Engineer: The target is a BrnT family toxin, with this sequence: MEFRWIEWNVQHIAQHGVEPEEAEEVVLTGVTMKGREDTLIATGPTSEGRFLFVVYKKDGNQVFVITARNMTEKEKRSWRKRYGKKKRRP

The starting nanobody is: QVQLVESGGGLVQAGGSLRLSCAASGIISRIFYTGWYRQAPGKERELVAGILTFDGDTYYADSVKGRFTISRDNAKNTVYLQMNSLKPEDTAVYYCAAGLLSRPGKDYWGQGTQVTVSS

Co-folded model of the target and the binder:
Amino acid sequence: MEFRWIEWNVQHIAQHGVEPEEAEEVVLTGVTMKGREDTLIATGPTSEGRFLFVVYKKDGNQVFVITARNMTEKEKRSWRKRYGKKKRRP
Amino acid sequence: QVQLVESGGGLVQAGGSLRLSCAASGIISRIFYTGWYRQAPGKERELVAGILTFDGDTYYADSVKGRFTISRDNAKNTVYLQMNSLKPEDTAVYYCAAGLLSRPGKDYWGQGTQVTVSS
């Protein structure tokens, strides 16, 4: 998977305080669903615990991030209920 | 194919205003962003303002925040850049560029329009 970064999408996500590396991590490790108009959506935490909502387009092996933002508190709660794993203590 | 035509450039005194237009034609239904760029002589082209047609989100370079406004008229397939409180430092050739969802990151570019701000 190769991420295509241009000035536009780097600056666009920077306005939401998101760095390319954070968006890449969520695309690679998050939960994927279909978005509007042949887009894809990845949701989930970075390794530092930051929850992102990432909209992207895939073209063969290349990935173009369209936008990325923090998940809302409501979105994080729904995500944890649906996809979160509870740690069990032995 | 997409064609972009910029208009509205010209000579203006410092403190004045101009409105640039970027009219899109051709296979335009899949444009997902439009950006305004500028290039002054001897300088690198820089992104000035952008608008995401997906949800209307906008971007502005720090140097133009509060003075420039980007907007889109969906019915006319036209993106505008309202430039207020113009400074000599805003003198440049202004280009619009548009990205298609089918080929993200491979933008179509207009021919450019000259903006000259005199002191």
């Amino acid at each position: 998977m190769e991420f295509r970064w241009i000035e536009w999408n780097v600056q666009h996500i920077a306005q939401h305080g998101v760095e390319p590396e954070e968006a890449e991590e969520v695309v690679l490790t998050g939960v994927t669903m279909k978005g509007r108009e042949d887009t894809l959506i990845a949701t989930g935490p970075t390794s530092e615990g930051r929850f992102l909502f990432v909209v992207y387009k895939k073209d063969g092996n290349q990935v173009f991030v369209i936008t990325a933002r923090n998940m809302t508190e409501k979105e994080k709660r729904s995500w944890r209920k649906r996809y979160g794993k509870k740690k069990r203590r032995p | 194919q997409v064609q972009l035509v910029e208009s509205g450039g010209g000579l203006v005194q410092a403190g004045g205003s101009l409105r640039l237009s970027c009219a899109a034609s051709g296979i335009i239904s899949r444009i997902f962003y439009t950006g305004w760029y500028r290039q002054a002589p001897g300088k690198e082209r820089e992104l000035v303002a952008g608008i995401l047609t997906f949800d209307g989100d906008t971007y502005y370079a720090d140097s133009v925040k509060g003075r420039f406004t980007i907007s889109r008229d969906n019915a006319k397939n036209t993106v505008y850049l309202q430039m207020n409180s113009l400074k000599p430092e805003d003198t440049a050739v202004y280009y619009c560029a548009a990205g298609l969802l089918s080929r993200p990151g491979k933008d179509y570019w207009g021919q450019g329009t000259q903006v000259t701000v005199s002191s």

Analyst: All structures and changes in binding here are computed, not measured.

Engineer: Numbering each chain sequentially, what does Tyr33→Phe/Tyr59→Arg do to the nanobody?

Analyst: The predicted effect is strongly negative. In the starting design, Tyr33 in CDR1 rests against the target's Trp8 and Phe64, and Tyr59 in CDR2 against its Gln11 and Gln15. The variant loses a hydroxyl at one site and swaps a ring for a flexible, charged chain at the other. It has no reliable pose, and neither mutation can be singled out.

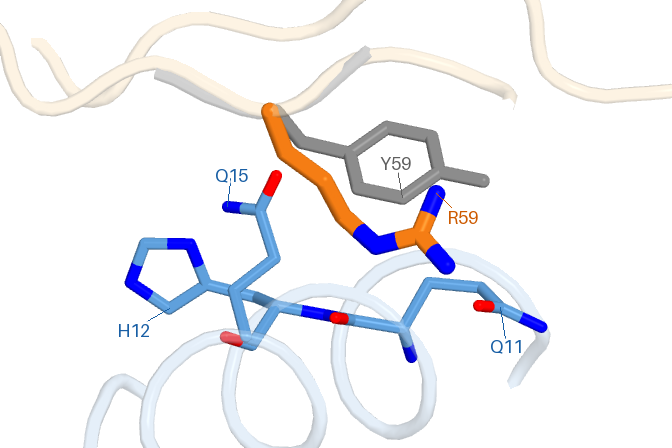
Tyr59→Arg on the earlier pose, with the old side chain gray, the new one orange, and target Gln11, His12 and Gln15 blue. These views use one predicted model apiece and draw its polar contacts as dashes; some don't hold up in repeat predictions, and the text doesn't count them.

Engineer: What about Gly105→Lys in CDR3?

Analyst: That has a large negative predicted effect. The glycine just grazes the target's Arg4, Ile6 and Phe64. The variant cannot be placed confidently, so crowding or repulsion from Arg4 is only a possible explanation.

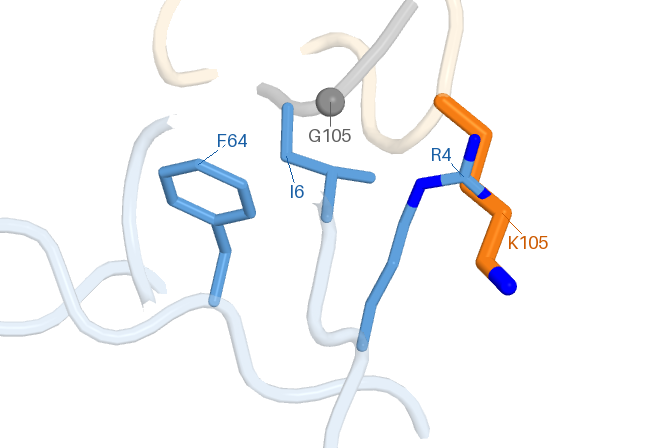
Gly105→Lys on the earlier pose, near target Arg4, Ile6 and Phe64.

Engineer: And Leu52→Trp in CDR2?

Analyst: The prediction is strongly negative. Leucine nestles among the target's Trp8, His12, Ile66 and Thr67, while tryptophan keeps only Trp8 and His12. New contacts elsewhere, including a hydrogen bond from binder Tyr33 to target Trp8, do not compensate. The large ring probably fits poorly between the target's helix and strand.

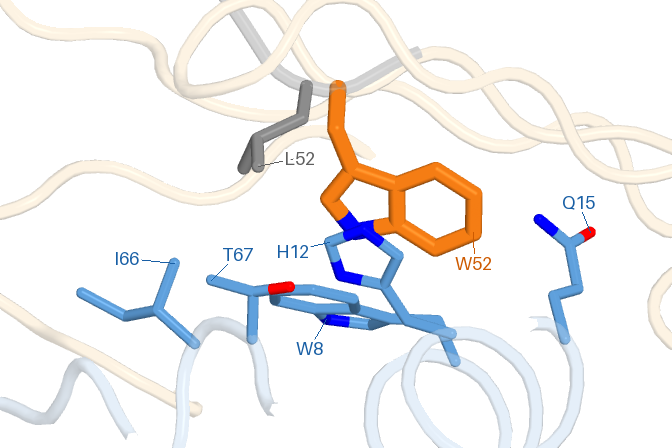
Leu52→Trp among target Trp8, His12, Gln15, Ile66 and Thr67.

Engineer: How does Asp57→Gln/Thr58→Val fare, also in CDR2?

Analyst: Its predicted effect is sharply negative. Asp57 lies against target His12 and hydrogen-bonds to His16, while the backbone of binder Thr58 bonds to target Gln15. Losing a carboxylate beside the histidines may matter, but the variant has no dependable pose and the mutations come together.

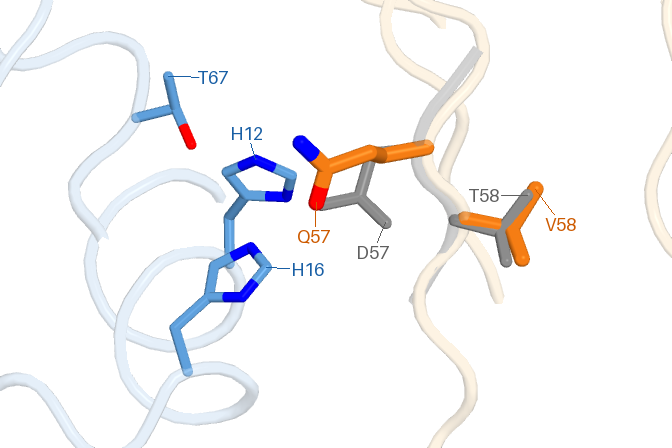
Asp57→Gln/Thr58→Val on the earlier pose, with target His12, His16 and Thr67.

Engineer: What happens with Leu52→Ile?

Analyst: A large negative effect is predicted. Isoleucine still meets the target's Trp8 and His12 but loses Ile66 and Thr67 here. It is as large as leucine and branches nearer the backbone, which suggests that shape matters as well as hydrophobicity.

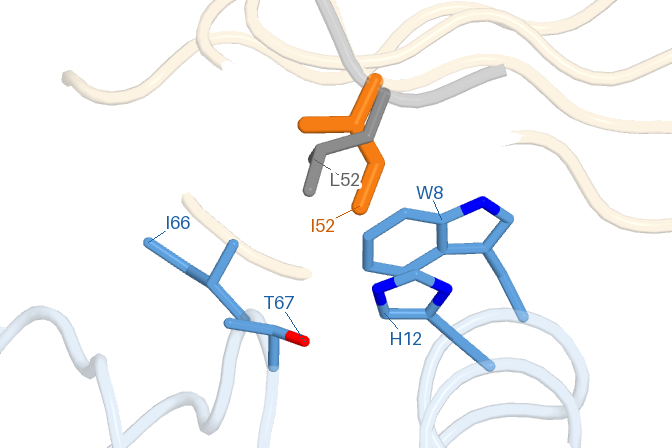
Leu52→Ile beside target Trp8, His12, Ile66 and Thr67.

Engineer: And Tyr59→Gln?

Analyst: The predicted effect is positive, making this variant the current lead. Glutamine preserves the tyrosine's packing with target Gln11 and Gln15, adds His12, and hydrogen-bonds to the backbone of Trp8 and His12. Its flexible amide seems to suit this polar stretch of helix.

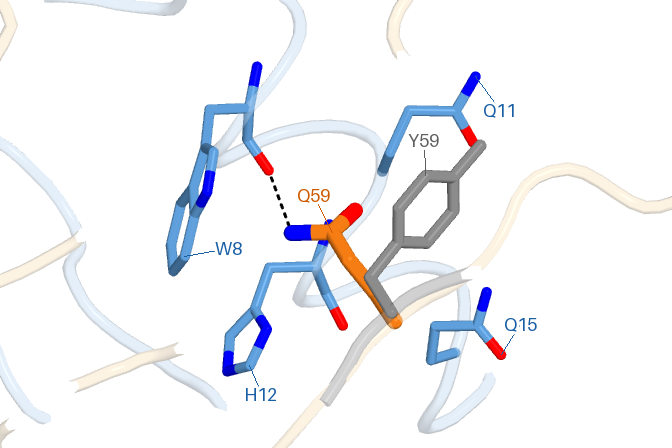
Tyr59→Gln with target Trp8, Gln11, His12 and Gln15.

Engineer: On that lead, what does Lys106→Tyr in CDR3 do?

Analyst: It is predicted to have a strongly negative effect. The lysine sits against target Arg4, bringing like charges together. Removing that repulsion might seem helpful, yet the variant has no trustworthy pose. The contacts do not explain this result.

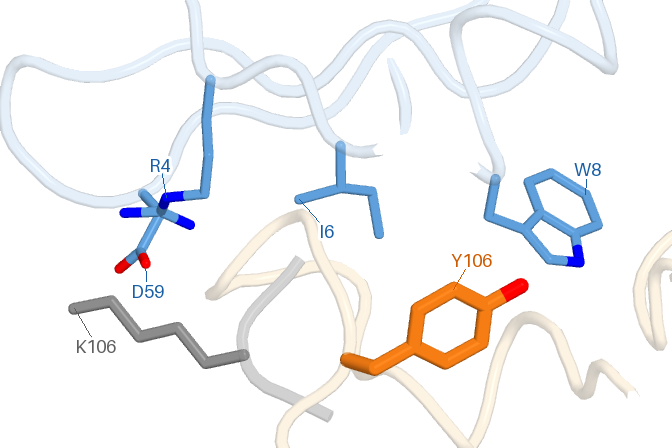
Lys106→Tyr on the earlier pose, with target Arg4, Ile6, Trp8 and Asp59.

Engineer: What about Gln59→Tyr/Gly99→Asp/Asp107→Leu?

Analyst: Together they have a positive predicted effect, and all three pass into the current lead. The restored Tyr59 lies against target Gln11 and Gln15, without glutamine's bonds to the backbone. In CDR3, Gly99 has no steady contact, whereas Asp99 touches and hydrogen-bonds to target Trp8, whose ring NH can donate to a carboxylate. Leu107 brushes target Ile6, as the aspartate does, and also Trp8.

Elsewhere, binder Phe32 gains target Trp8, and binder Phe54 and Leu101 gain target Thr39, while binder Tyr33 loses target Ile6 and Phe64. A better fit around Trp8 is plausible, but no single mutation can take the credit.

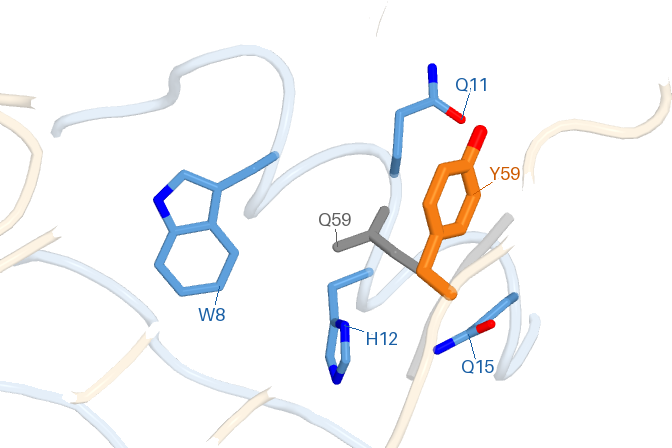
Gln59→Tyr beside target Trp8, Gln11, His12 and Gln15.

Engineer: How does Arg30→His/Asp57→His compare?

Analyst: The effect is strongly negative in the prediction. In the current lead, Arg30 in CDR1 forms a salt bridge with target Asp38, and binder Asp57 hydrogen-bonds to target His12 and His16. Histidine is mostly neutral and probably replaces neither charge, though no reliable pose is available to show it.

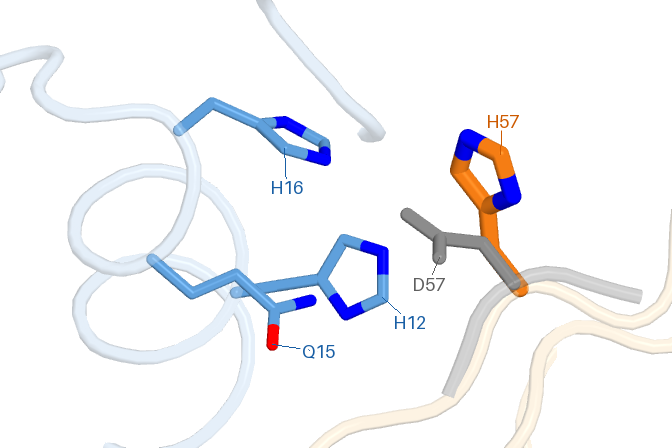
Asp57→His on the earlier pose, near target His12, Gln15 and His16.

Engineer: And Phe32→Val/Tyr59→His/Gly105→Leu, one in each CDR?

Analyst: That set has a large negative predicted effect. Phe32 spans the target's Trp8, Phe64 and Ile66, but valine reaches only Ile66. Binder His59 keeps the tyrosine's partners and adds target His12. Leu105 loses the glycine's backbone hydrogen bond to target Arg4, and the salt bridge from binder Arg30 also goes. Reduced hydrophobic cover and a disturbed CDR3 could both contribute.

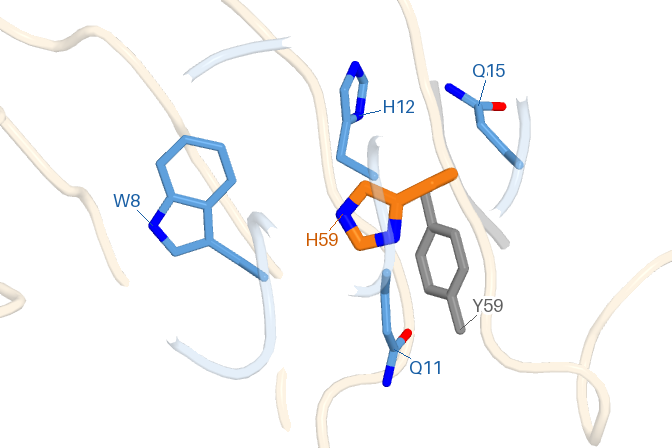
Tyr59→His with target Trp8, Gln11, His12 and Gln15.

Engineer: What does Arg103→Asn/Lys106→Gln do in CDR3?

Analyst: The predicted effect is positive, and both mutations join the current lead. Arg103 gives up a salt bridge with target Asp59, leaving asparagine in glancing contact with target Arg4. Position 106 only skims Arg4 before and after. Binder Pro104 gains a backbone hydrogen bond to that arginine, while binder Phe54 loses target Thr39. A less positive loop may settle more easily beside Arg4, although the two mutations are not separated.

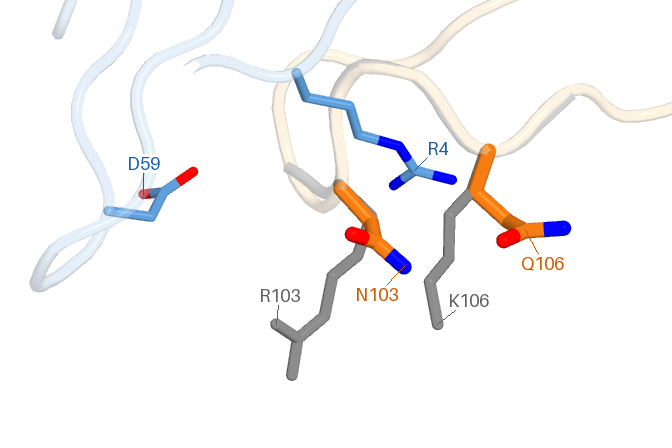
Arg103→Asn/Lys106→Gln with target Arg4 and Asp59.

Engineer: What about Leu52→Ile/Leu101→Val?

Analyst: Here the predicted effect is negative. Ile52 keeps the leucine's target partners, Trp8, His12 and Ile66, so the contacts show no loss there. In CDR3, Leu101 rests on target Thr39 and Lys57 and makes a backbone hydrogen bond to Lys57. The shorter valine retains only the Lys57 packing. Binder Arg30 also loses its salt bridges to target Glu37 and Asp38, so the cost may be spread over several sites.

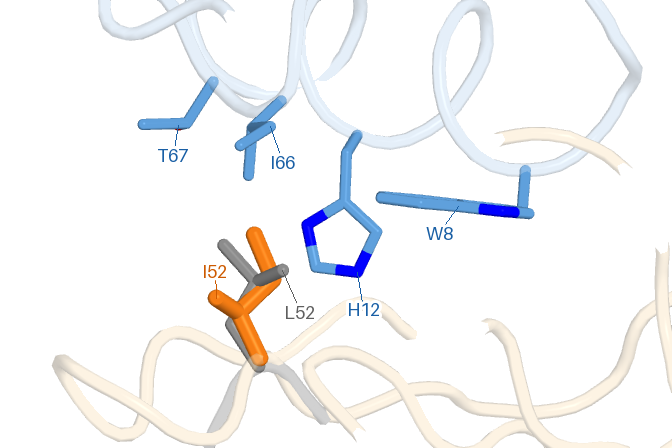
Leu52→Ile among target Trp8, His12, Ile66 and Thr67.

Engineer: And Tyr33→Gln?

Analyst: A strongly negative effect is predicted. Like tyrosine, glutamine touches target Trp8, and it even adds a hydrogen bond. However, despite some new packing elsewhere, binder Phe32 and Leu52 both lose contact with Trp8. The tyrosine may help organize the cluster around that ring, a role one extra bond would not replace.

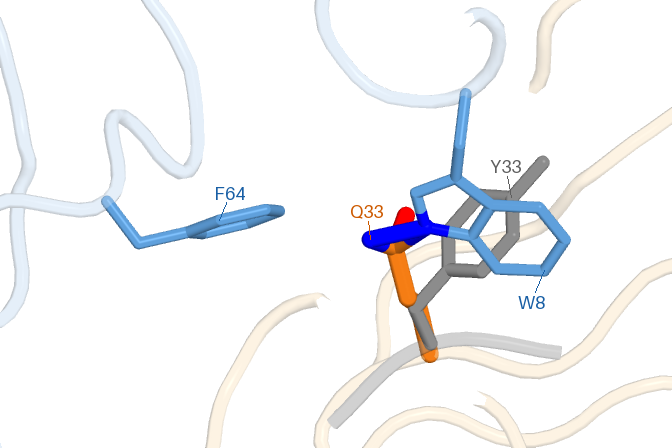
Tyr33→Gln beside target Trp8 and Phe64.

Engineer: How does Asp57→Ala fare?

Analyst: Its predicted effect is negative. Aspartate hydrogen-bonds to the target's His12 and His16, whereas alanine scarcely reaches His12. As a lone mutation, this supports the inference that those polar contacts are useful, since a methyl group cannot accept hydrogen bonds.

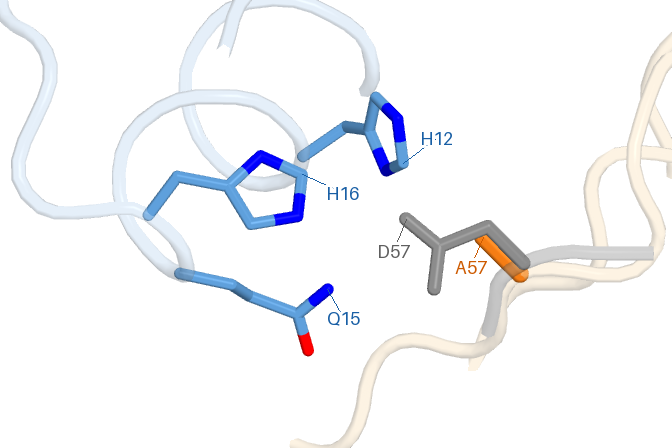
Asp57→Ala near target His12, Gln15 and His16.

Engineer: What happens with Leu101→Phe/Gly105→Ser/Leu107→Arg?

Analyst: The prediction is sharply negative. In the current lead, these CDR3 positions respectively engage the target's Thr39 and Lys57, its Arg4, and its Ile6. The variant adds bulk and puts a positive charge at a hydrophobic contact. Either could be costly, but its pose is too uncertain to tell.

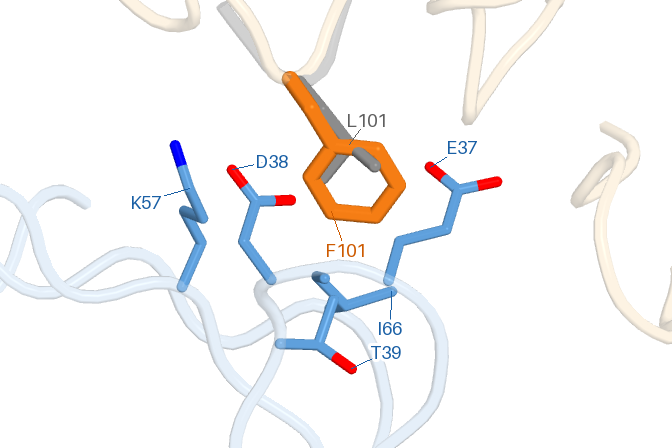
Leu101→Phe on the earlier pose, with target Glu37, Asp38, Thr39, Lys57 and Ile66.

Engineer: And Asp57→Pro/Thr58→Ile/Pro104→Val?

Analyst: Their combined predicted effect is strongly negative. Pro57 packs against target Trp8, His12 and Ile66 but lacks the aspartate's hydrogen bonds. Positions 58 and 104 lose all steady contact, including their backbone bonds to target Gln15 and Arg4. The binder shifts, and its Arg30 trades target Glu37 and Asp38 for Asp59. The new contacts apparently cannot make up for the old ones.

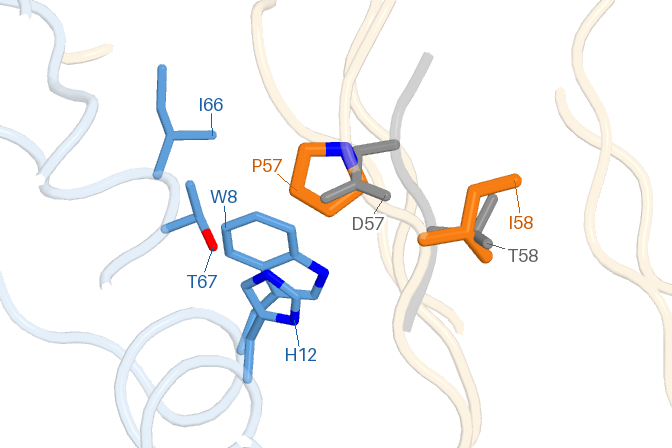
Asp57→Pro/Thr58→Ile, with the old binder laid onto the new pose, near target Trp8, His12, Ile66 and Thr67.

Engineer: What does Pro104→Gly do alone?

Analyst: It has a large negative predicted effect. Glycine keeps the backbone bond to target Arg4 but loses the proline's packing on target Lys57 and Phe64. Binder Arg30 also loses its salt bridges, and binder Phe32 parts from target Trp8. The proline ring probably both fills space and stiffens CDR3.

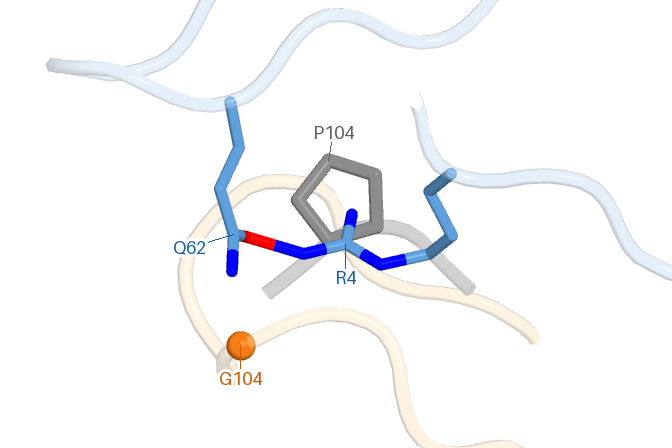
Pro104→Gly, with the old binder laid onto the new pose, near target Arg4 and Gln62.

Engineer: What about Leu52→Gln/Gly105→Asp?

Analyst: The predicted effect is strongly negative. A polar amide replaces the leucine lying against target Trp8, His12 and Ile66, and a side chain appears where the glycine's backbone bonds to target Arg4. Aspartate might attract that arginine, but space or backbone shape may matter more. Without a confident model of the complex, the cause stays open.

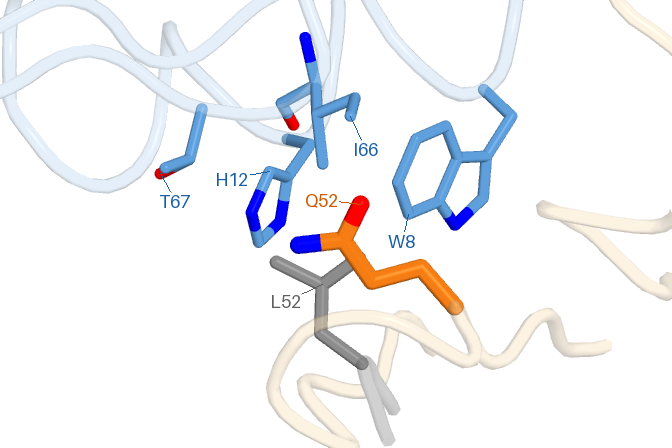
Leu52→Gln with target Trp8, His12, Ile66 and Thr67.

Engineer: Which design is best overall?

Analyst: The current lead, carrying Gly99→Asp/Arg103→Asn/Lys106→Gln/Asp107→Leu, all in CDR3, with position 59 back at tyrosine. Its predicted binding is far better than the starting design's, and its interface is modelled with confidence.

Its sequence is: QVQLVESGGGLVQAGGSLRLSCAASGIISRIFYTGWYRQAPGKERELVAGILTFDGDTYYADSVKGRFTISRDNAKNTVYLQMNSLKPEDTAVYYCAADLLSNPGQLYWGQGTQVTVSS

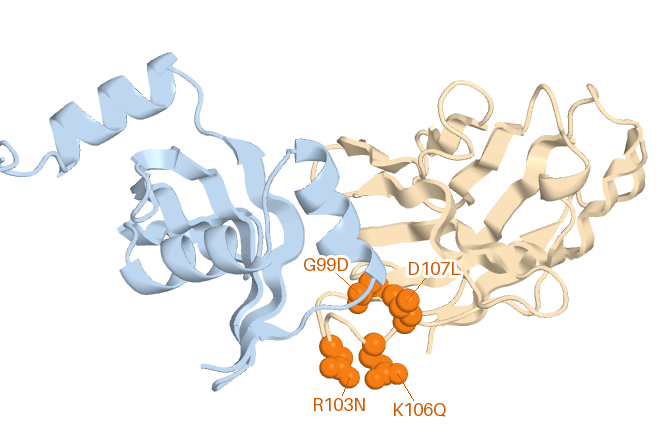
The whole final complex, with the target pale blue, the binder pale orange, and side chains that differ from the start as orange spheres.

Engineer: What does this target want from a binder?

Analyst: The predictions favor a snug cluster around the target's Trp8, Phe64 and Ile66, made of the binder's aromatic Phe32 and Tyr33 and its Leu52, with framework Leu47 alongside and Asp99 hydrogen-bonding to the tryptophan. Along the target's helix, they favor binder Asp57 facing the histidines, a backbone bond from Thr58, and tyrosine or glutamine at 59, with glutamine ahead in the only direct comparison. Binder Arg30 pairs with target Glu37 and Asp38, and binder Phe54 covers target Arg36 and Val55.

In CDR3, the favored pattern is leucine at 101 and 107, proline at 104 and glycine at 105 offering their backbones to target Arg4, and neutral polar residues at 103 and 106. Several of these preferences rest on combined mutations. The predictions argue against reshaping Leu52, putting glutamine at 33, removing the carboxylate at 57 or the ring at 104, giving 105 a side chain, and placing tyrosine at 106.